Reviewing a minibinder against a bacterial CarD-like domain

The binder covers a surface formed by an exposed strand, the glycine-rich loop leading into it, and a neighboring patch of aromatic and basic side chains. This surface belongs to a bacterial CarD-like/TRCF RNAP-interacting domain-containing protein, and the sequence shown may be just one domain of it. All structures and binding effects described here are inferred by computation, and none has been observed experimentally.

Target sequence: MILTVGTKVNYPCQGPCVIGPVVKKVVEGKPTRFYHLVVLDGGGGELFVPVDKAEALGIRRLLKRSEIPKLLDQLKKAARTAGAATAKNWKQRTVDNLRLFTSGSASDLAKVVESLTDLSETKALSPSEKWTLERARKLLVCEISEVMGKTKSAVAEQLDNALKAREKRNEEAGTRSGSDSQPNQGVMRRA

Starting binder, 63 residues: SIEELIKKIKEIAKKKGKKLFIEKDGKNGDKVKVFILSKNFVFFVNQKPNPDFVMQIQLLLLQ

Backbone model:
């Protein structure tokens, strides 16, 4: 994958970035080329990623405009497996969500938002689950905003409306069978 | 505080066996550059520290 200066990409868990000039640097006696990425979150963050590792790290071009409606439609759908999320313990949910969150896929990121939003309707989220949900929402909003040229506020409203439609469809389908018996147990573990 | 955030990041990097180099930056020392040395990778992060900063660094350290 060859990325030119000014190309917008997604870096997993960091969100939309802009490719700057390639930088050459000697690392452990070996000349190495790095993509310079500037994160588009307003924080001014910069990343340097070896050119030959970009694909393996999950860096991708942003979604096409035509893909945004499909992503929003995914969020609107009722949960396909009744009780599946409620059948898992919190440790299994954390592992699954971390895998999806770090994959770099926009659809996988949407699955994290779906899962944690559904869970939040039956129980209080842990602090780490709240953080993960808020981060996943922010990353989706940022990418959709960049792709569609809409404000983050307008995109956040679209996302919320999709999730409200999802909630109604879940109720109509009976996919929520009651409260999750899993108690809230605190911060997500990463080590 | 910035110092508490830096301390947490160093602890996490040590547990992961990753080398970390951190510099304060900006006119008032309100930005942080974090250099992560991980297997054939060199990452540079320069942003204002906030509560999410530690989590962002943790995610980078998983790579």

At the start, the binder's third strand sets Phe41 against target Leu57 and Phe43 against target Leu47. Its second helix and C-terminus reach target Tyr11, Cys13, Gln14, Phe101, Trp131 and Arg135. Each variant is made from the working design, the best so far, and compared with it.

Variant 1. The predicted effect of N46H on binding is neutral. Binder Asn46, in the third strand, only grazes the target's Gly43 to Gly45 loop, whereas histidine hydrogen bonds to the Gly43 backbone. The pose shifts, adding a backbone bond to target Phe48 but taking binder Gln56 off target Arg135. Gains and losses may cancel, and Asn46 stays.

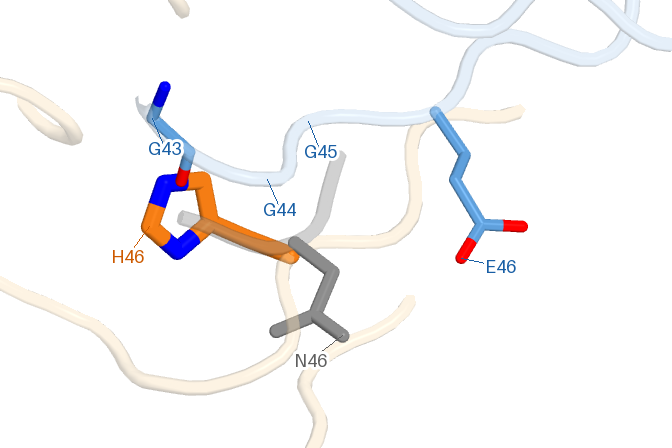
N46H beside target Gly43, Gly44, Gly45 and Glu46, with the old side chain gray, the new one orange and target residues blue. Each close-up shows one of several predicted models, with close polar atoms joined by dashes; the description keeps to bonds found in a majority of the models.

Variant 2. F43P is predicted to make the binder less potent than the working design. Binder Phe43 rests on target Leu47, and with proline there the complex cannot be modelled reliably. Proline removes the ring and lacks the backbone NH used in strand pairing, so it probably harms both packing and fold.

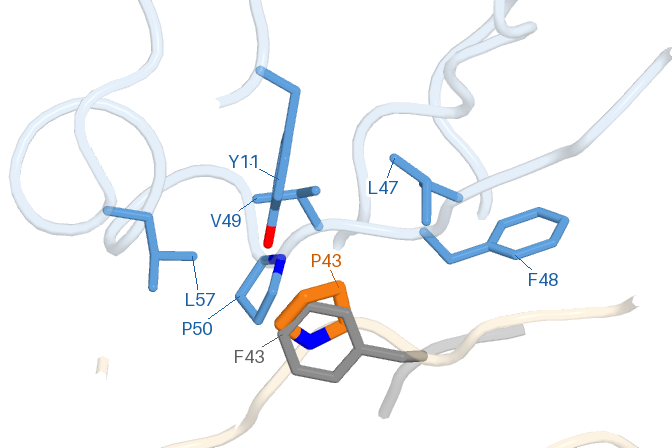
F43P with target Tyr11, Leu47, Phe48, Val49, Pro50 and Leu57.

Variant 3. F41Y comes out about equivalent in predicted binding. In a shifted pose, the binder's ring leaves target Leu57 for Val27, Glu28 and Pro50, and hydrogen bonds to Glu28. Binder Asp52 meanwhile stops packing on target Trp131. This looks like an even trade, and the mutation is not kept.

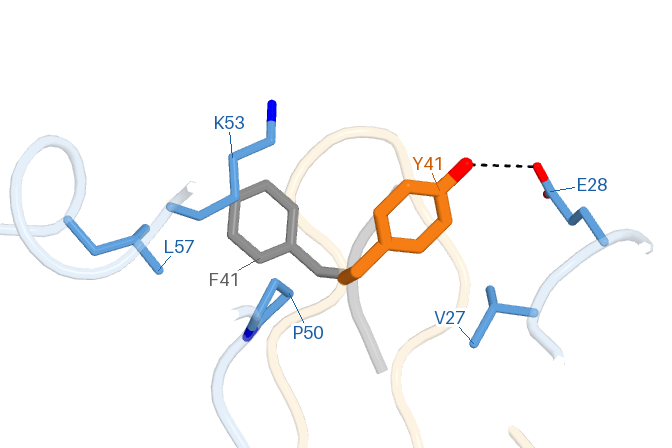
F41Y with target Val27, Glu28, Pro50, Lys53 and Leu57.

Variant 4. V45F has a negative effect on predicted binding. Binder Val45, in the third strand, has no stable contact with the target, and phenylalanine leaves the binder's placement uncertain. A large ring may not fit so near the target's glycine-rich loop.

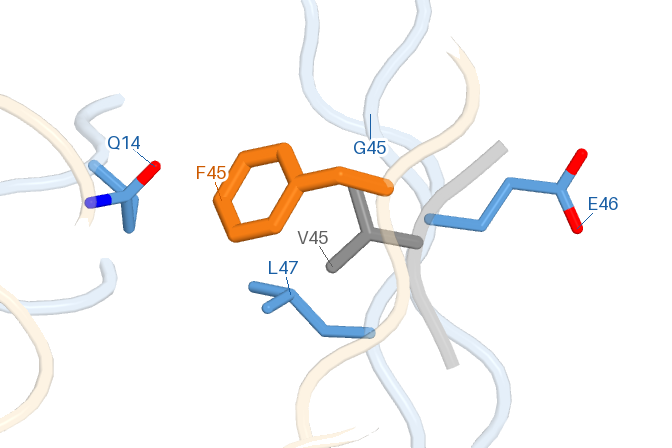
V45F with target Gln14, Gly45, Glu46 and Leu47.

Variant 5. Q63N is expected to weaken binding. The binder's terminal Gln63 hydrogen bonds to target Tyr11 and lies against both Tyr11 and Leu57, while the asparagine variant yields no dependable pose. The same amide on a chain one carbon shorter plausibly falls short of these partners.

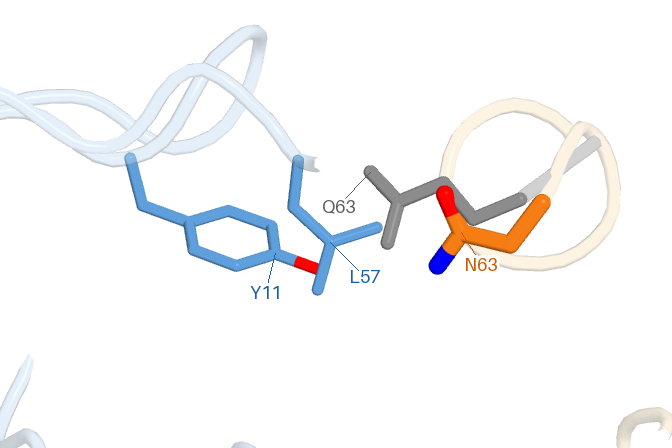
Q63N with target Tyr11 and Leu57.

Variant 6. F41R, V42Y and V45G together are predicted to be worse than the working design. Of the three original strand residues, Phe41 contacts target Leu57, Val42 brushes target Phe48, and Val45 makes no lasting contact. The variant has no convincing placement. Charge near a leucine, added bulk or a more flexible strand could each be responsible.

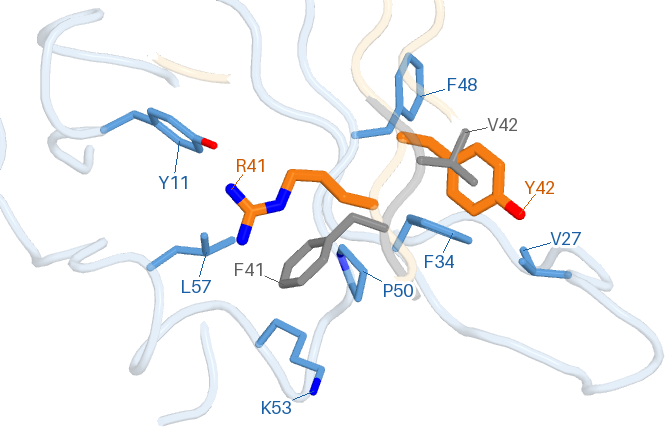
V42Y and F41R, laid onto the earlier design's pose, with target Tyr11, Val27, Phe34, Phe48, Pro50, Lys53 and Leu57.

Variant 7. The combined effect of F41V, P51Y and Q56R on predicted binding is positive. Binder Val41 touches the target only lightly, giving up the ring's packing on Leu57. In the second helix, Tyr51 lies against target Trp131, where proline had no regular partner, though binder Asp52 stops packing there. Binder Arg56 keeps glutamine's contact with target Arg135, despite the like charge, and adds hydrogen bonds to target Gln14 and the Gly44 backbone. The gain cannot be assigned to any one mutation, and all three enter the working design.

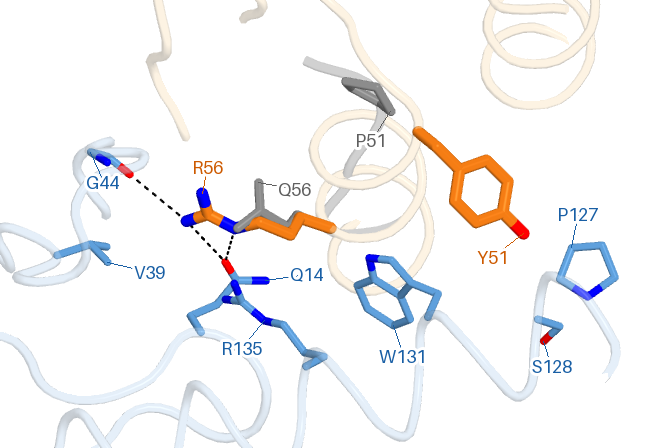
Q56R and P51Y with target Gln14, Val39, Gly44, Pro127, Ser128, Trp131 and Arg135.

Variant 8. Y51S is predicted to bind less well than the new working design. Serine loses the contact that binder Tyr51 makes with target Trp131. Binder Arg56 also exchanges its bond to target Gly44 for a salt bridge with target Asp41. The result suggests that the ring against the tryptophan is useful, and Tyr51 stays.

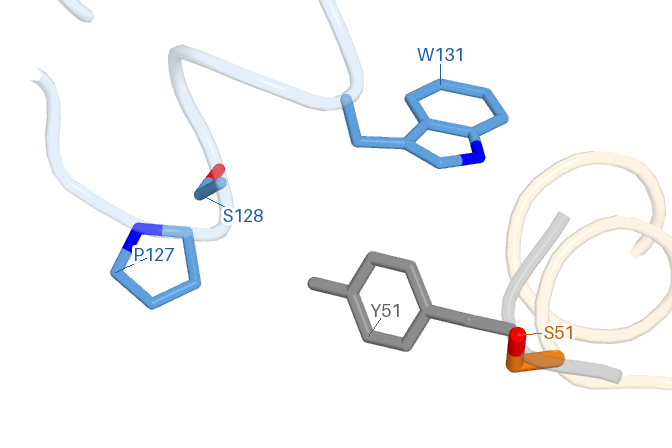
Y51S with target Pro127, Ser128 and Trp131.

Variant 9. L59F improves on the working design in the prediction. Binder Leu59, in the second helix, touches target Cys13, Phe101 and Trp131. Phenylalanine keeps the first two and swaps Trp131 for Pro12 and Thr102, probably filling this largely nonpolar patch more fully. Elsewhere, binder Lys39 and Asn40 gain hydrogen bonds to target Lys53 and binder Val41 settles on target Leu47, while binder Arg56 loses its bond to target Gly44. Phe59 is carried forward.

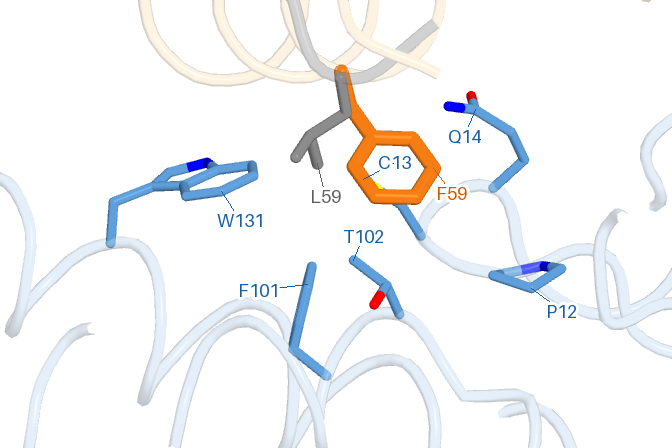
L59F with target Pro12, Cys13, Gln14, Phe101, Thr102 and Trp131.

Variant 10. The modelled effect of F43Y on binding is negative. Tyrosine retains the contact with target Leu47 and adds Gly45, and binder Arg56 reaches target Trp131. However, binder Asn40 loses target Lys53 and Leu57, and binder Val41 loses Leu47. Accommodating the hydroxyl may dislodge the start of the strand.

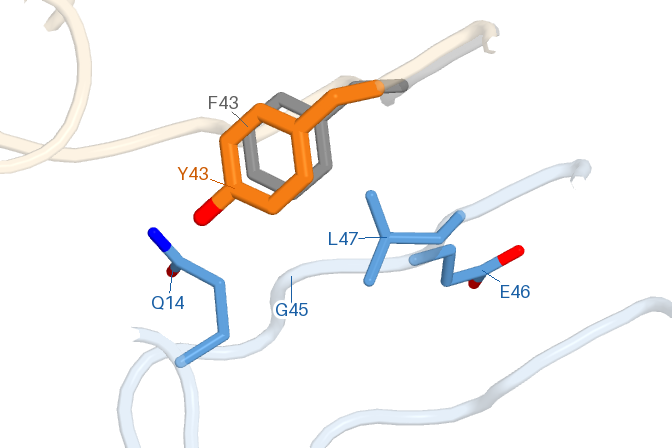
F43Y with target Gln14, Gly45, Glu46 and Leu47.

Variant 11. F44K is expected to reduce potency. Binder residue 44 pairs with target Glu46 backbone to backbone, whether it is phenylalanine or lysine, and lysine forms no salt bridge with that glutamate. The same Asn40 and Val41 contacts disappear as in variant 10. The local contacts do not explain this, though the ring may help hold the binder's strand in shape.

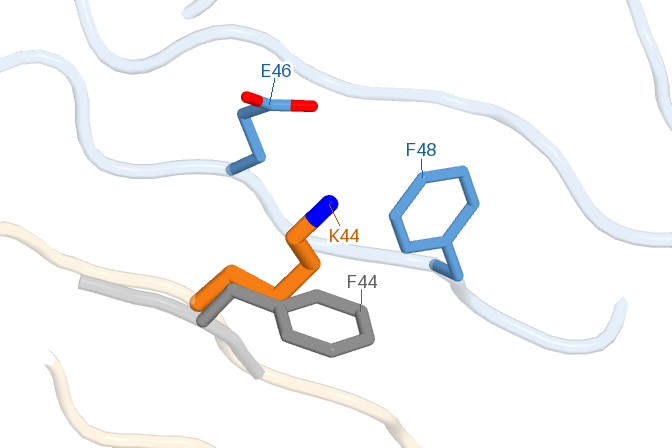
F44K with target Glu46 and Phe48.

Variant 12. V42I also compares unfavorably in predicted binding. Like valine, isoleucine pairs with the backbone of target Phe48 and packs on that residue, and it additionally reaches target Phe34. Yet the binder's Asn40 and Val41 contacts are lost again. The extra carbon may nudge the strand away, costing more than the new contact provides.

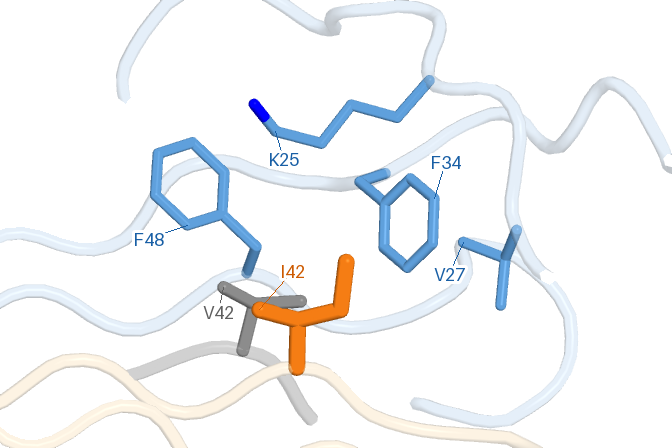
V42I with target Lys25, Val27, Phe34 and Phe48.

Variant 13. D52E, R56Y and F59Q together have a strongly negative predicted effect. In the working design, binder Asp52 bonds to target Trp131 and Arg135, Arg56 engages target Gln14 and Asp41, and Phe59 covers the patch around target Cys13. With all three helix residues replaced, no trustworthy complex emerges. Disrupted polar bonds and lost nonpolar packing are both plausible causes, but cannot be separated.

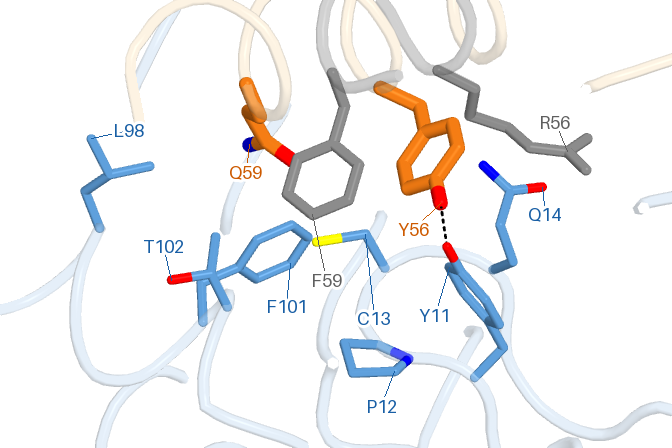
R56Y and F59Q with target Tyr11, Pro12, Cys13, Gln14, Leu98, Phe101 and Thr102.

Variant 14. Y51D, R56Q and Q63S are predicted to leave the binder far less potent. Binder Asp51 does not hold target Trp131, and Gln56 still touches target Arg135 but lacks arginine's bonds to Gln14 and Asp41. Binder Ser63 only skims target Tyr11 and Leu57, and the binder's Lys39 and Asn40 contacts vanish too. The losses at 51 and 63 echo variants 8 and 5, although each mutation's share is unknown.

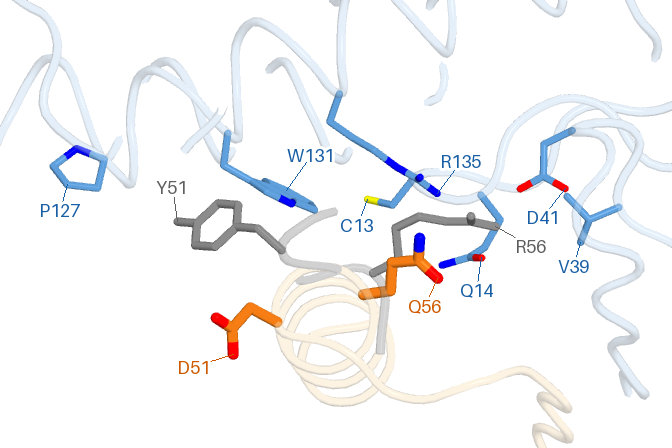
R56Q and Y51D with target Cys13, Gln14, Val39, Asp41, Pro127, Trp131 and Arg135.

Variant 15. V45A is far better than the working design in predicted binding. Binder Val45 by now presses on target Gly45, whereas alanine just brushes Gly43 to Gly45. Binder Asp52 gives up its hydrogen bond to target Trp131 but packs on Arg135 and gains a salt bridge with Lys138. Binder Arg56 packs on target Gln14 and loses Asp41. The smaller side chain likely lets the binder seat more comfortably against the loop, consistent with phenylalanine faring poorly here. Ala45 is kept.

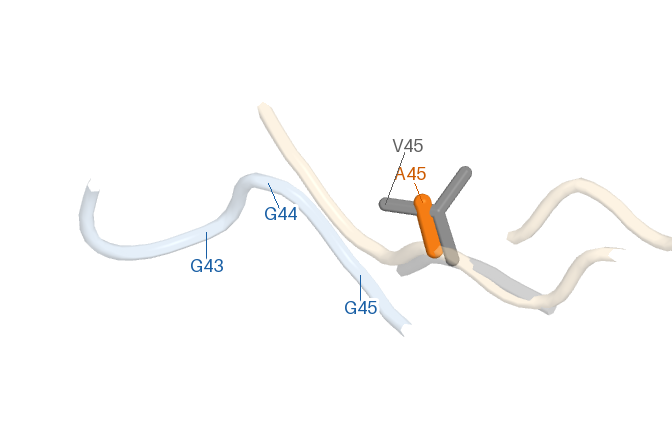
V45A with target Gly43, Gly44 and Gly45.

The best design is variant 15, carrying F41V, V45A, P51Y, Q56R and L59F. Its interface is modelled with confidence, and it is predicted to bind far better than the start.

Final binder: SIEELIKKIKEIAKKKGKKLFIEKDGKNGDKVKVFILSKNVVFFANQKPNYDFVMRIQFLLLQ

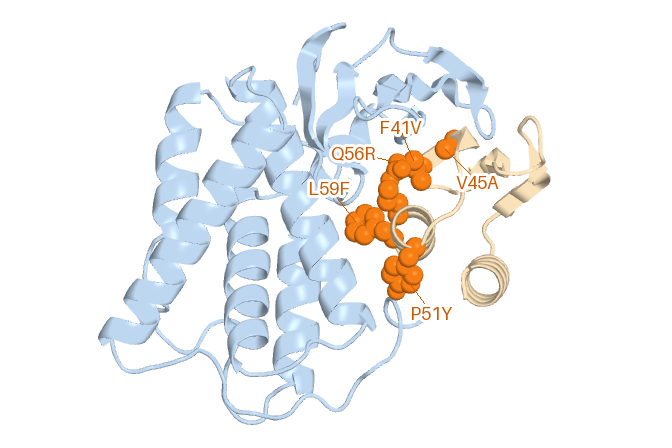
The whole final complex, with the target pale blue, the binder pale orange and the side chains that differ from the start as orange spheres.

The predictions favor a binder strand that pairs with target Glu46 and Phe48 through the backbones of Phe44 and Val42. Binder Val41 and Phe43 supply nonpolar cover for target Leu47, Lys39 and Asn40 hydrogen bond to target Lys53, and a small alanine suits position 45 beside the glycine-rich loop. Proline or tyrosine at 43, isoleucine at 42, lysine at 44 and a ring at 45 are all disfavored, even where they add a contact.

On the binder's helix, the predictions favor aromatic rings at 51, against target Trp131, and at 59, against target Pro12, Cys13 and Thr102. Binder Met55 and Leu60 add nonpolar packing but were never varied. Binder Asp52 pairs with target Arg135 and Lys138, and Arg56 bonds to target Gln14 and Gly44, though neither was tested alone. Position 63 appears to need glutamine's reach to target Tyr11, and short polar replacements there or at 51 are best avoided.